User: The target is a YciI-like protein from Pseudomonadota.

Target sequence: MKNIFVVILRYIVPIETIDEYRSAHLNFLDHLYTKGVFITSGTQNPRSGGIMLAKAENRSALKTILAEDPFNVHNLAEYQIIEFTPTRYSEKFKAILDETQ

Starting nanobody, numbered sequentially along the chain: EVQLVESGGGLVQPGGSLRLSCAASGVTFSDSQMGWFRQAPGKGREFVATHTIIGGGGRTNYADSVKGRFTISRDNAGNSVYLQMNSLRAEDTAVYYCLFRDLSGDFWPGRYRYWGQGTQVTVSS

Predicted complex (target, then binder):
């Protein structure tokens, strides 16, 4: 069973600037959802950044993918990558973990 | 201490070429991003190009406005980055800043992001 990655983004520019690149960022995420890299993502509450849950081949592969995020390319956010091994999960979540190409 | 030194700017006619260089010292080059941003008078700092090394693999990204005209490259040691600018246009006039970002860990904080002092590029008849 592959490890799961939590990616935490913290905005480092005004929210107005983030909003200028939001469509590009969402397009980046949509592409990766289609490839099965991202499981879910969302805006932090209060709105200070984002969180993504990803399934990737390894840490280096995920870092390569994240380097192309428009928020990263344009220097709009800081990133933290936390890897963990799922040891307990709901039955529905197991199907997500087991679907590997 | 991290130091970035840009060079290669100058005055050039439209359609001409320039090659910018940025030398980095005081950094580790394993997983890192180097690149170029520019700032025209009265505007904010704009992304131009990056060269990213992760796991020994290099990747490049370009702003749409420069694709096909500009080429970013990095020397074998990874401590210098270059921007070959061809078919220059008046709208390319700006101060060009070198960027370095350390990506070697799982935490990519702003304090590992470094900027050079800038080099002026002027495209004028």

Advisor: All structures and binding outcomes here come from computational prediction, not from laboratory measurement.

User: What happens with R101Q and S104L together in the nanobody's CDR3?

Advisor: The pair is predicted to weaken binding. In the starting design, R101 hydrogen bonds to the side chain and backbone of target N72, while S104 only grazes target K63. The mutant cannot be placed reliably, so its contacts are unknown. Glutamine gives up charge and reach, and leucine adds bulk, but either could be responsible.

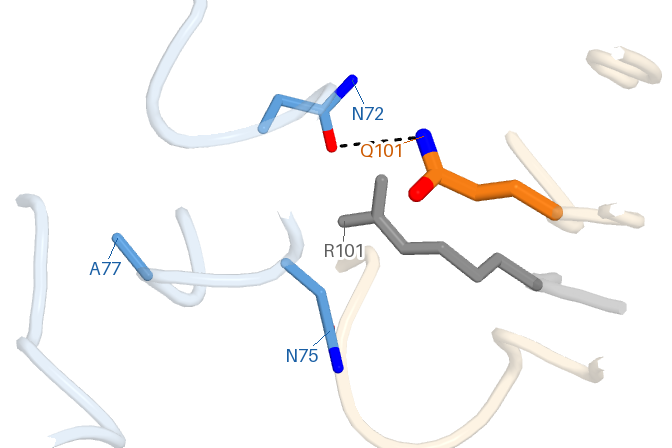
R101Q near target N72, N75 and A77, with the old side chain gray, the new one orange and target residues blue. The close-ups each come from a single predicted structure, whose polar contacts are dashed; the text goes by what most predictions agree on, which may be fewer bonds.

User: What about P109T, also in CDR3?

Advisor: Predicted affinity rises. Proline hardly reaches E78 on the target's strand, whereas threonine packs against it. Binder S104 also gains a backbone hydrogen bond to target K63, and binder W108 gains packing on target A67 and N72. Removing proline's rigid ring may let the loop settle more closely. This mutant becomes the working design.

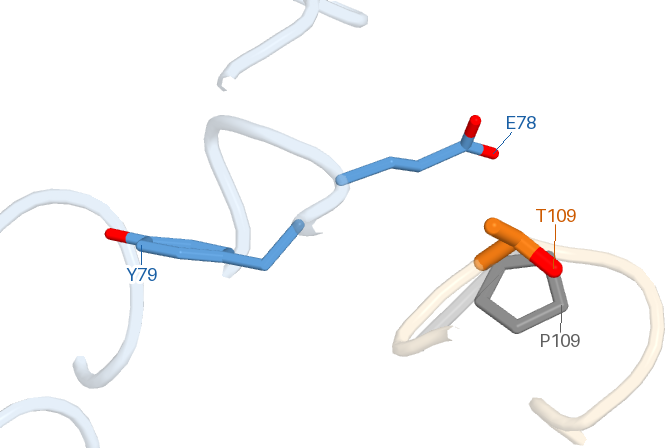
P109T with target E78 and Y79.

User: And G105R in the same loop?

Advisor: It is computed to be unfavorable. Glycine only brushes K63 on the target's helix, and arginine does no more. The contacts don't explain the loss, though the loop may need glycine's flexibility.

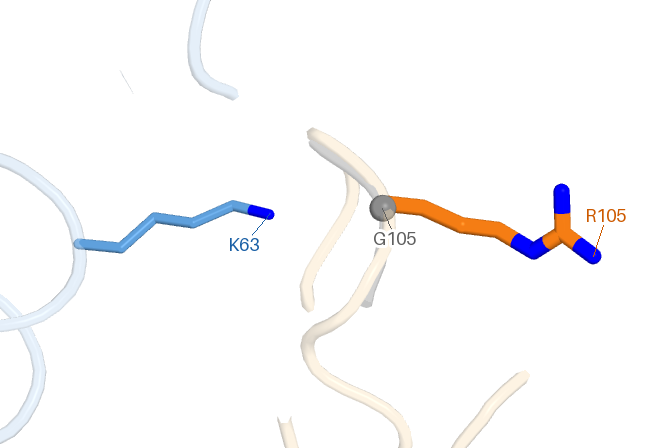
G105R beside target K63.

User: How does W108Y fare?

Advisor: This mutant is predicted to bind more weakly. W108 in CDR3 packs against target K63, L66, A67, N72, Y79 and I81, and pairs its backbone with Y79. No trustworthy pose emerges with tyrosine, whose smaller ring probably cannot span this site between helix and strand.

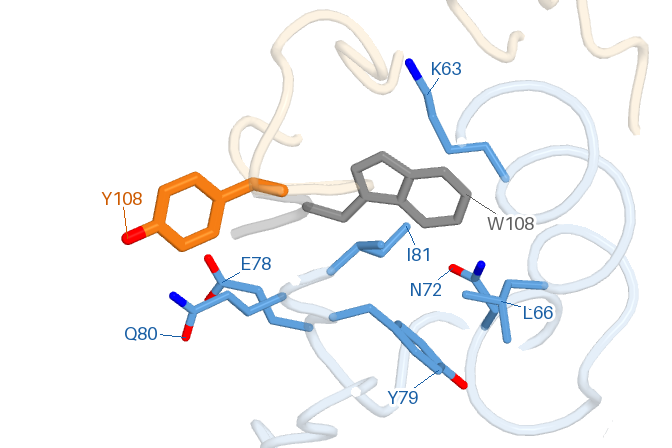
W108Y among target K63, L66, N72, E78, Y79, Q80 and I81.

User: What if G105Y and F107Y are combined?

Advisor: Together they are predicted to be deleterious. Binder G105 lies at the fringe of target K63, and binder F107 rests on target Q80. The mutant's placement is uncertain, so the effect of a ring at 105 cannot be separated from that of a hydroxyl at 107.

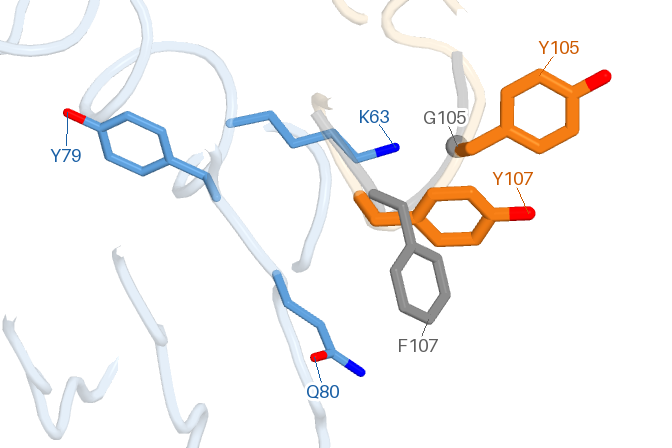
F107Y and G105Y with target K63, Y79 and Q80.

User: What do R59T in CDR2 and R101E in CDR3 do?

Advisor: Predicted affinity falls sharply. In the working design, the binder's R59 packs against target E68 and forms a salt bridge with it, while R101 hydrogen bonds to target N72. Threonine cannot make that salt bridge, and glutamate cannot donate those hydrogen bonds. Both losses could matter, but there is no dependable pose, and neither change is isolated.

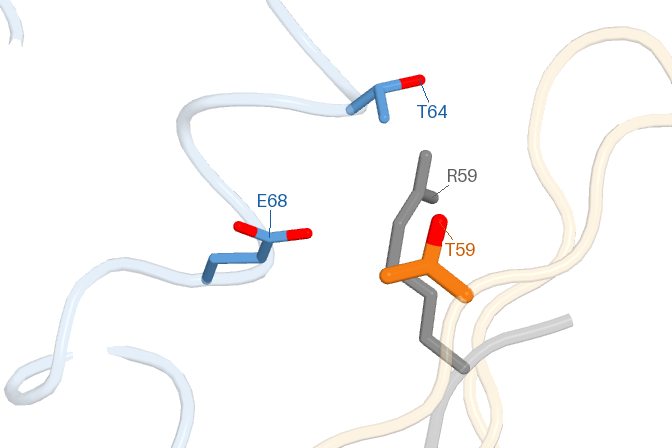
Binder R59T near target T64 and E68.

User: What about D106W in CDR3?

Advisor: It is predicted to weaken binding. D106 forms a salt bridge with the target's R59, packs on that residue and target I81, and pairs its backbone with I81. Tryptophan keeps the backbone bond and still touches the arginine, but loses the salt bridge and the I81 packing. Binder W108 also slips off target A67. A new hydrogen bond from binder N61 to target E68 apparently cannot compensate.

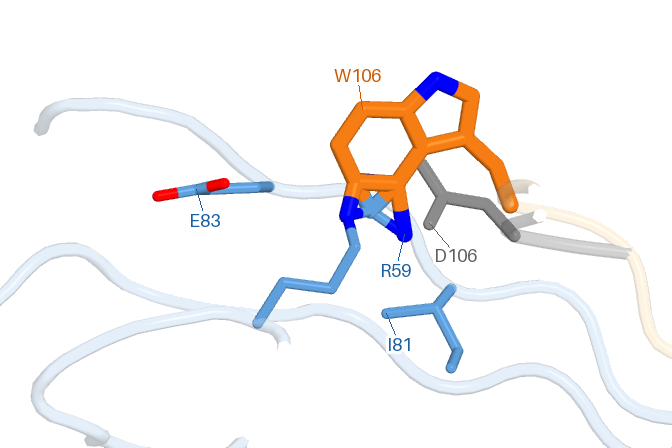
D106W with target R59, I81 and E83.

User: And F107L with G110S, both in CDR3?

Advisor: The combination is computed to be favorable. Leucine packs on target Q80 as phenylalanine did. Serine keeps glycine's backbone hydrogen bond to target E78 and adds one from its hydroxyl, a natural partner for a carboxylate. Framework residue N61 also gains a hydrogen bond to target E68. The serine bond is a plausible reason, though neither change can be credited alone. Both join P109T in the working design.

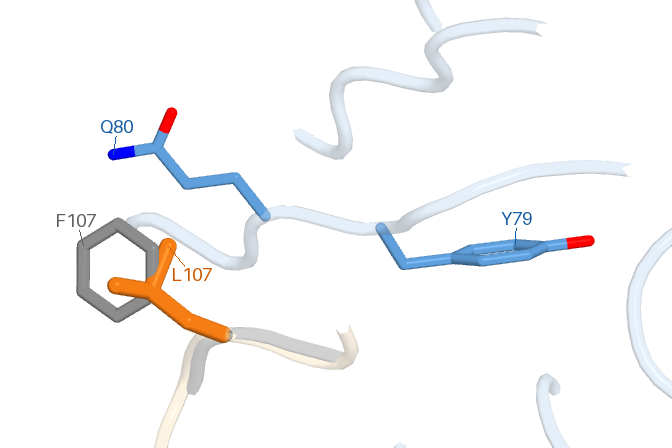
F107L beside target Y79 and Q80.

User: How does G105L do on that background?

Advisor: Predicted affinity falls. Binder G105 now makes a backbone hydrogen bond to target K63, as does S104. With leucine, both bonds disappear and position 105 has no stable contact, although binder I54 gains packing on target T64. A side chain here probably distorts the turn that presents those backbone groups.

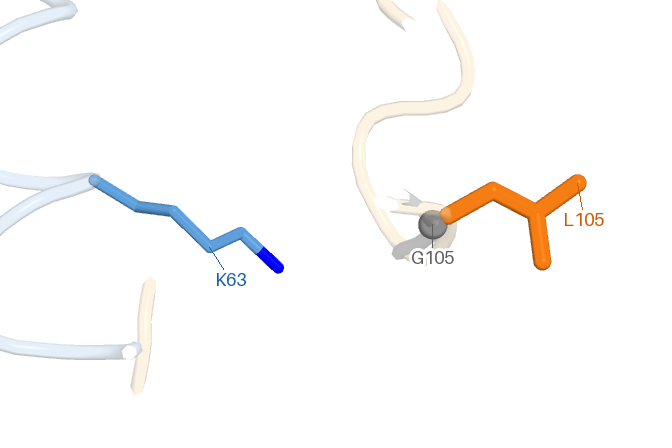
G105L near target K63.

User: What does W108Y do in the current working design?

Advisor: It is predicted to be strongly deleterious. Tryptophan still bridges the target's helix and strand, from K63 and L66 across to Y79 and I81, and the tyrosine mutant again has no reliable pose. An aromatic ring alone seems insufficient.

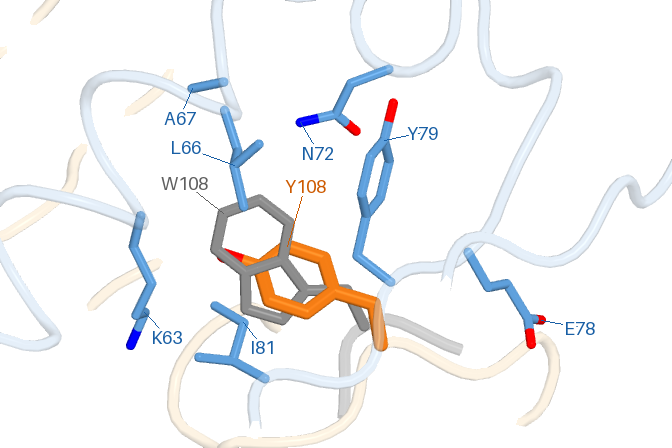
W108Y among target K63, L66, A67, N72, E78, Y79 and I81.

User: And W108Q?

Advisor: This mutant is predicted to bind far more weakly, and it cannot be positioned with confidence. Glutamine is small and polar, so it presumably cannot replace tryptophan's broad packing against target L66, A67, Y79 and I81.

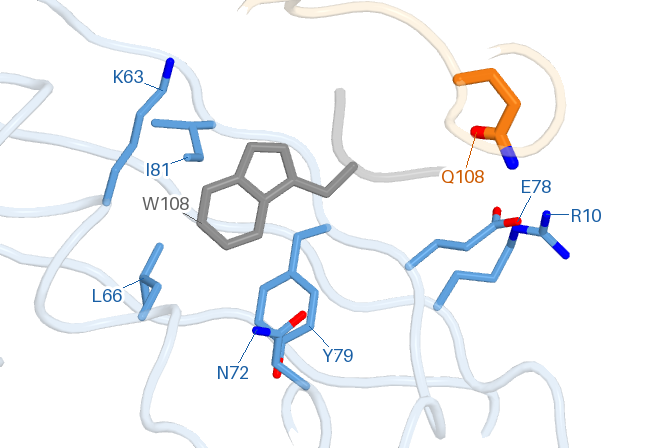
W108Q laid onto the earlier design's pose, with target R10, K63, L66, N72, E78, Y79 and I81.

User: What about G105I?

Advisor: It is computed to be unfavorable. Isoleucine makes no lasting contact, the backbone bonds from binder positions 104 and 105 to target K63 vanish, and binder W108 loses its packing on target A67. Arginine, leucine and isoleucine all fare worse than glycine, suggesting that this turn accommodates side chains poorly.

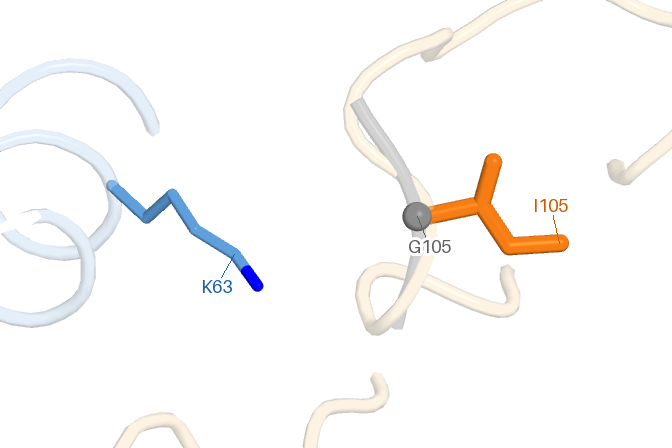
G105I near target K63.

User: What happens with D106Q plus S110K?

Advisor: They are predicted to weaken binding. Glutamine preserves the packing on target R59 and I81 and the backbone pairing, but has no charge for the salt bridge. Lysine keeps the backbone bond to target E78 and reaches target I12, but loses serine's side-chain bond to E78. Either missing polar contact could account for the result.

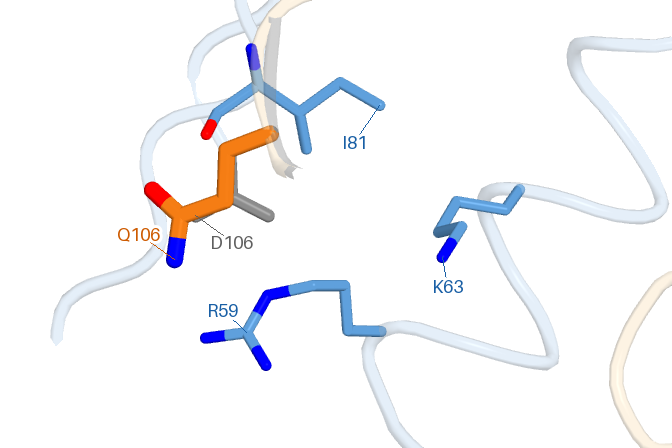
D106Q with target R59, K63 and I81.

User: And L107W?

Advisor: The mutant is predicted to bind more weakly. Both leucine and tryptophan pack on target Q80, so the contacts offer no clear reason. The larger ring finds no additional partner.

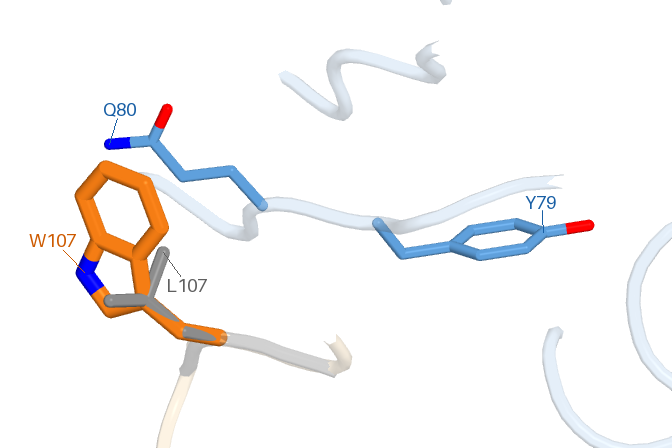
L107W beside target Y79 and Q80.

User: How does R101K fare?

Advisor: It is predicted to strengthen binding greatly. In the working design, R101 hydrogen bonds only to the side chain of target N72, whereas lysine engages its backbone too. Q33 in the binder's CDR1 gains hydrogen bonds to target N72 and the backbone of A67. Binder R113 trades packing on target N75 for a bond to the backbone of target A77, while binder D31 loses its salt bridge with target K63. Lysine's compact charged tip may leave its neighbors room to approach. R101K is carried forward.

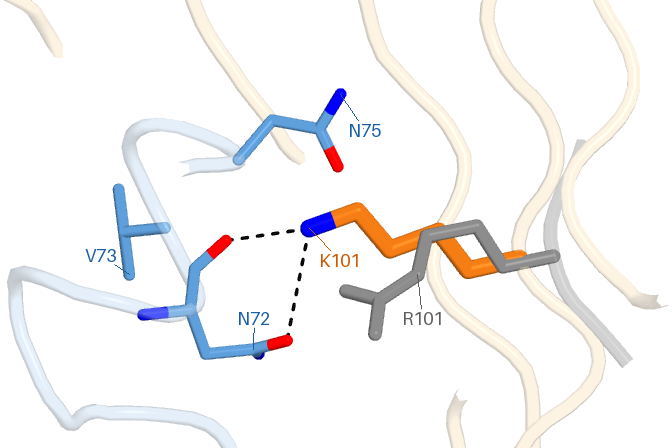
R101K with target N72, V73 and N75.

User: What about T109P, restoring the original residue?

Advisor: Predicted affinity falls steeply. Threonine's packing on target E78 shrinks to a glancing touch, and binder G105 loses its backbone bond to target K63. Salt bridges return from binder D31 to target K63 and from binder R59 to target E68, but evidently do not make up for it. This supports the inference that proline hinders the loop's fit.

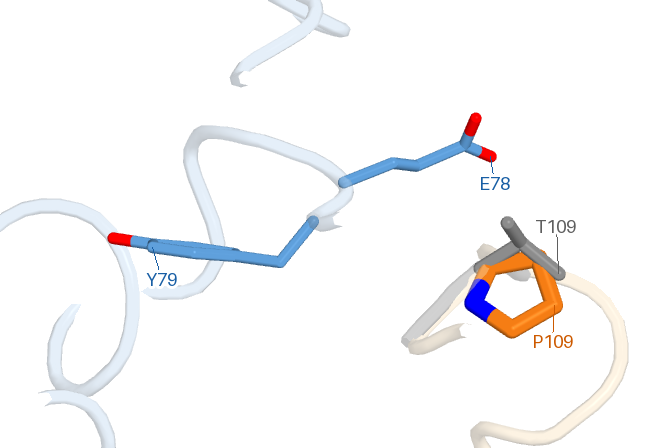
T109P with target E78 and Y79.

User: Which design is best overall, and what does this target want from a binder?

Advisor: The best carries R101K, F107L, P109T and G110S. It has a confidently modelled interface and is predicted to bind far more tightly than the starting design.

Its sequence is: EVQLVESGGGLVQPGGSLRLSCAASGVTFSDSQMGWFRQAPGKGREFVATHTIIGGGGRTNYADSVKGRFTISRDNAGNSVYLQMNSLRAEDTAVYYCLFKDLSGDLWTSRYRYWGQGTQVTVSS

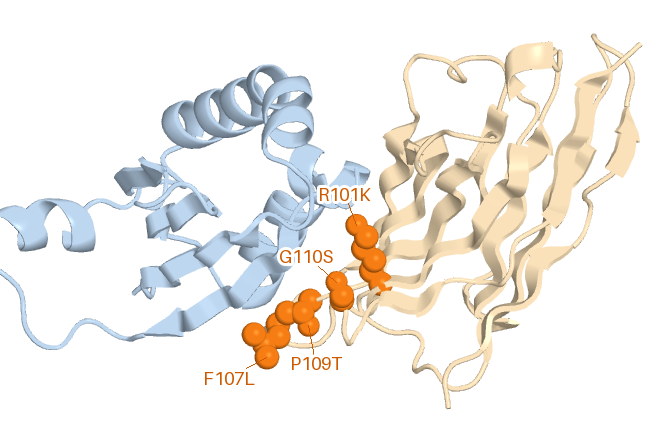
The whole final complex, with the target pale blue, the binder pale orange and side chains that differ from the start as orange spheres.

The predictions favor a CDR3 that pairs its backbone with the target's E78 to I81 strand while holding the neighboring helix at K63. On the binder, they favor tryptophan at 108 between those elements, lysine at 101 for target N72, glycine at 105 for the turn, and aspartate at 106 opposite target R59. Threonine suits 109, and leucine at 107 with serine at 110 is favored as a pair along target Q80 and E78. Binder F37 and F47 add aromatic packing around target H74, with hydrogen bonds from Q33, N61 and R113, though none of these positions is varied.

The predictions argue against smaller residues at 108, bulky side chains at 105, tryptophan at 106 or 107, and proline at 109. Removing the positive charge at 101 also looks risky, although that evidence comes only from paired changes.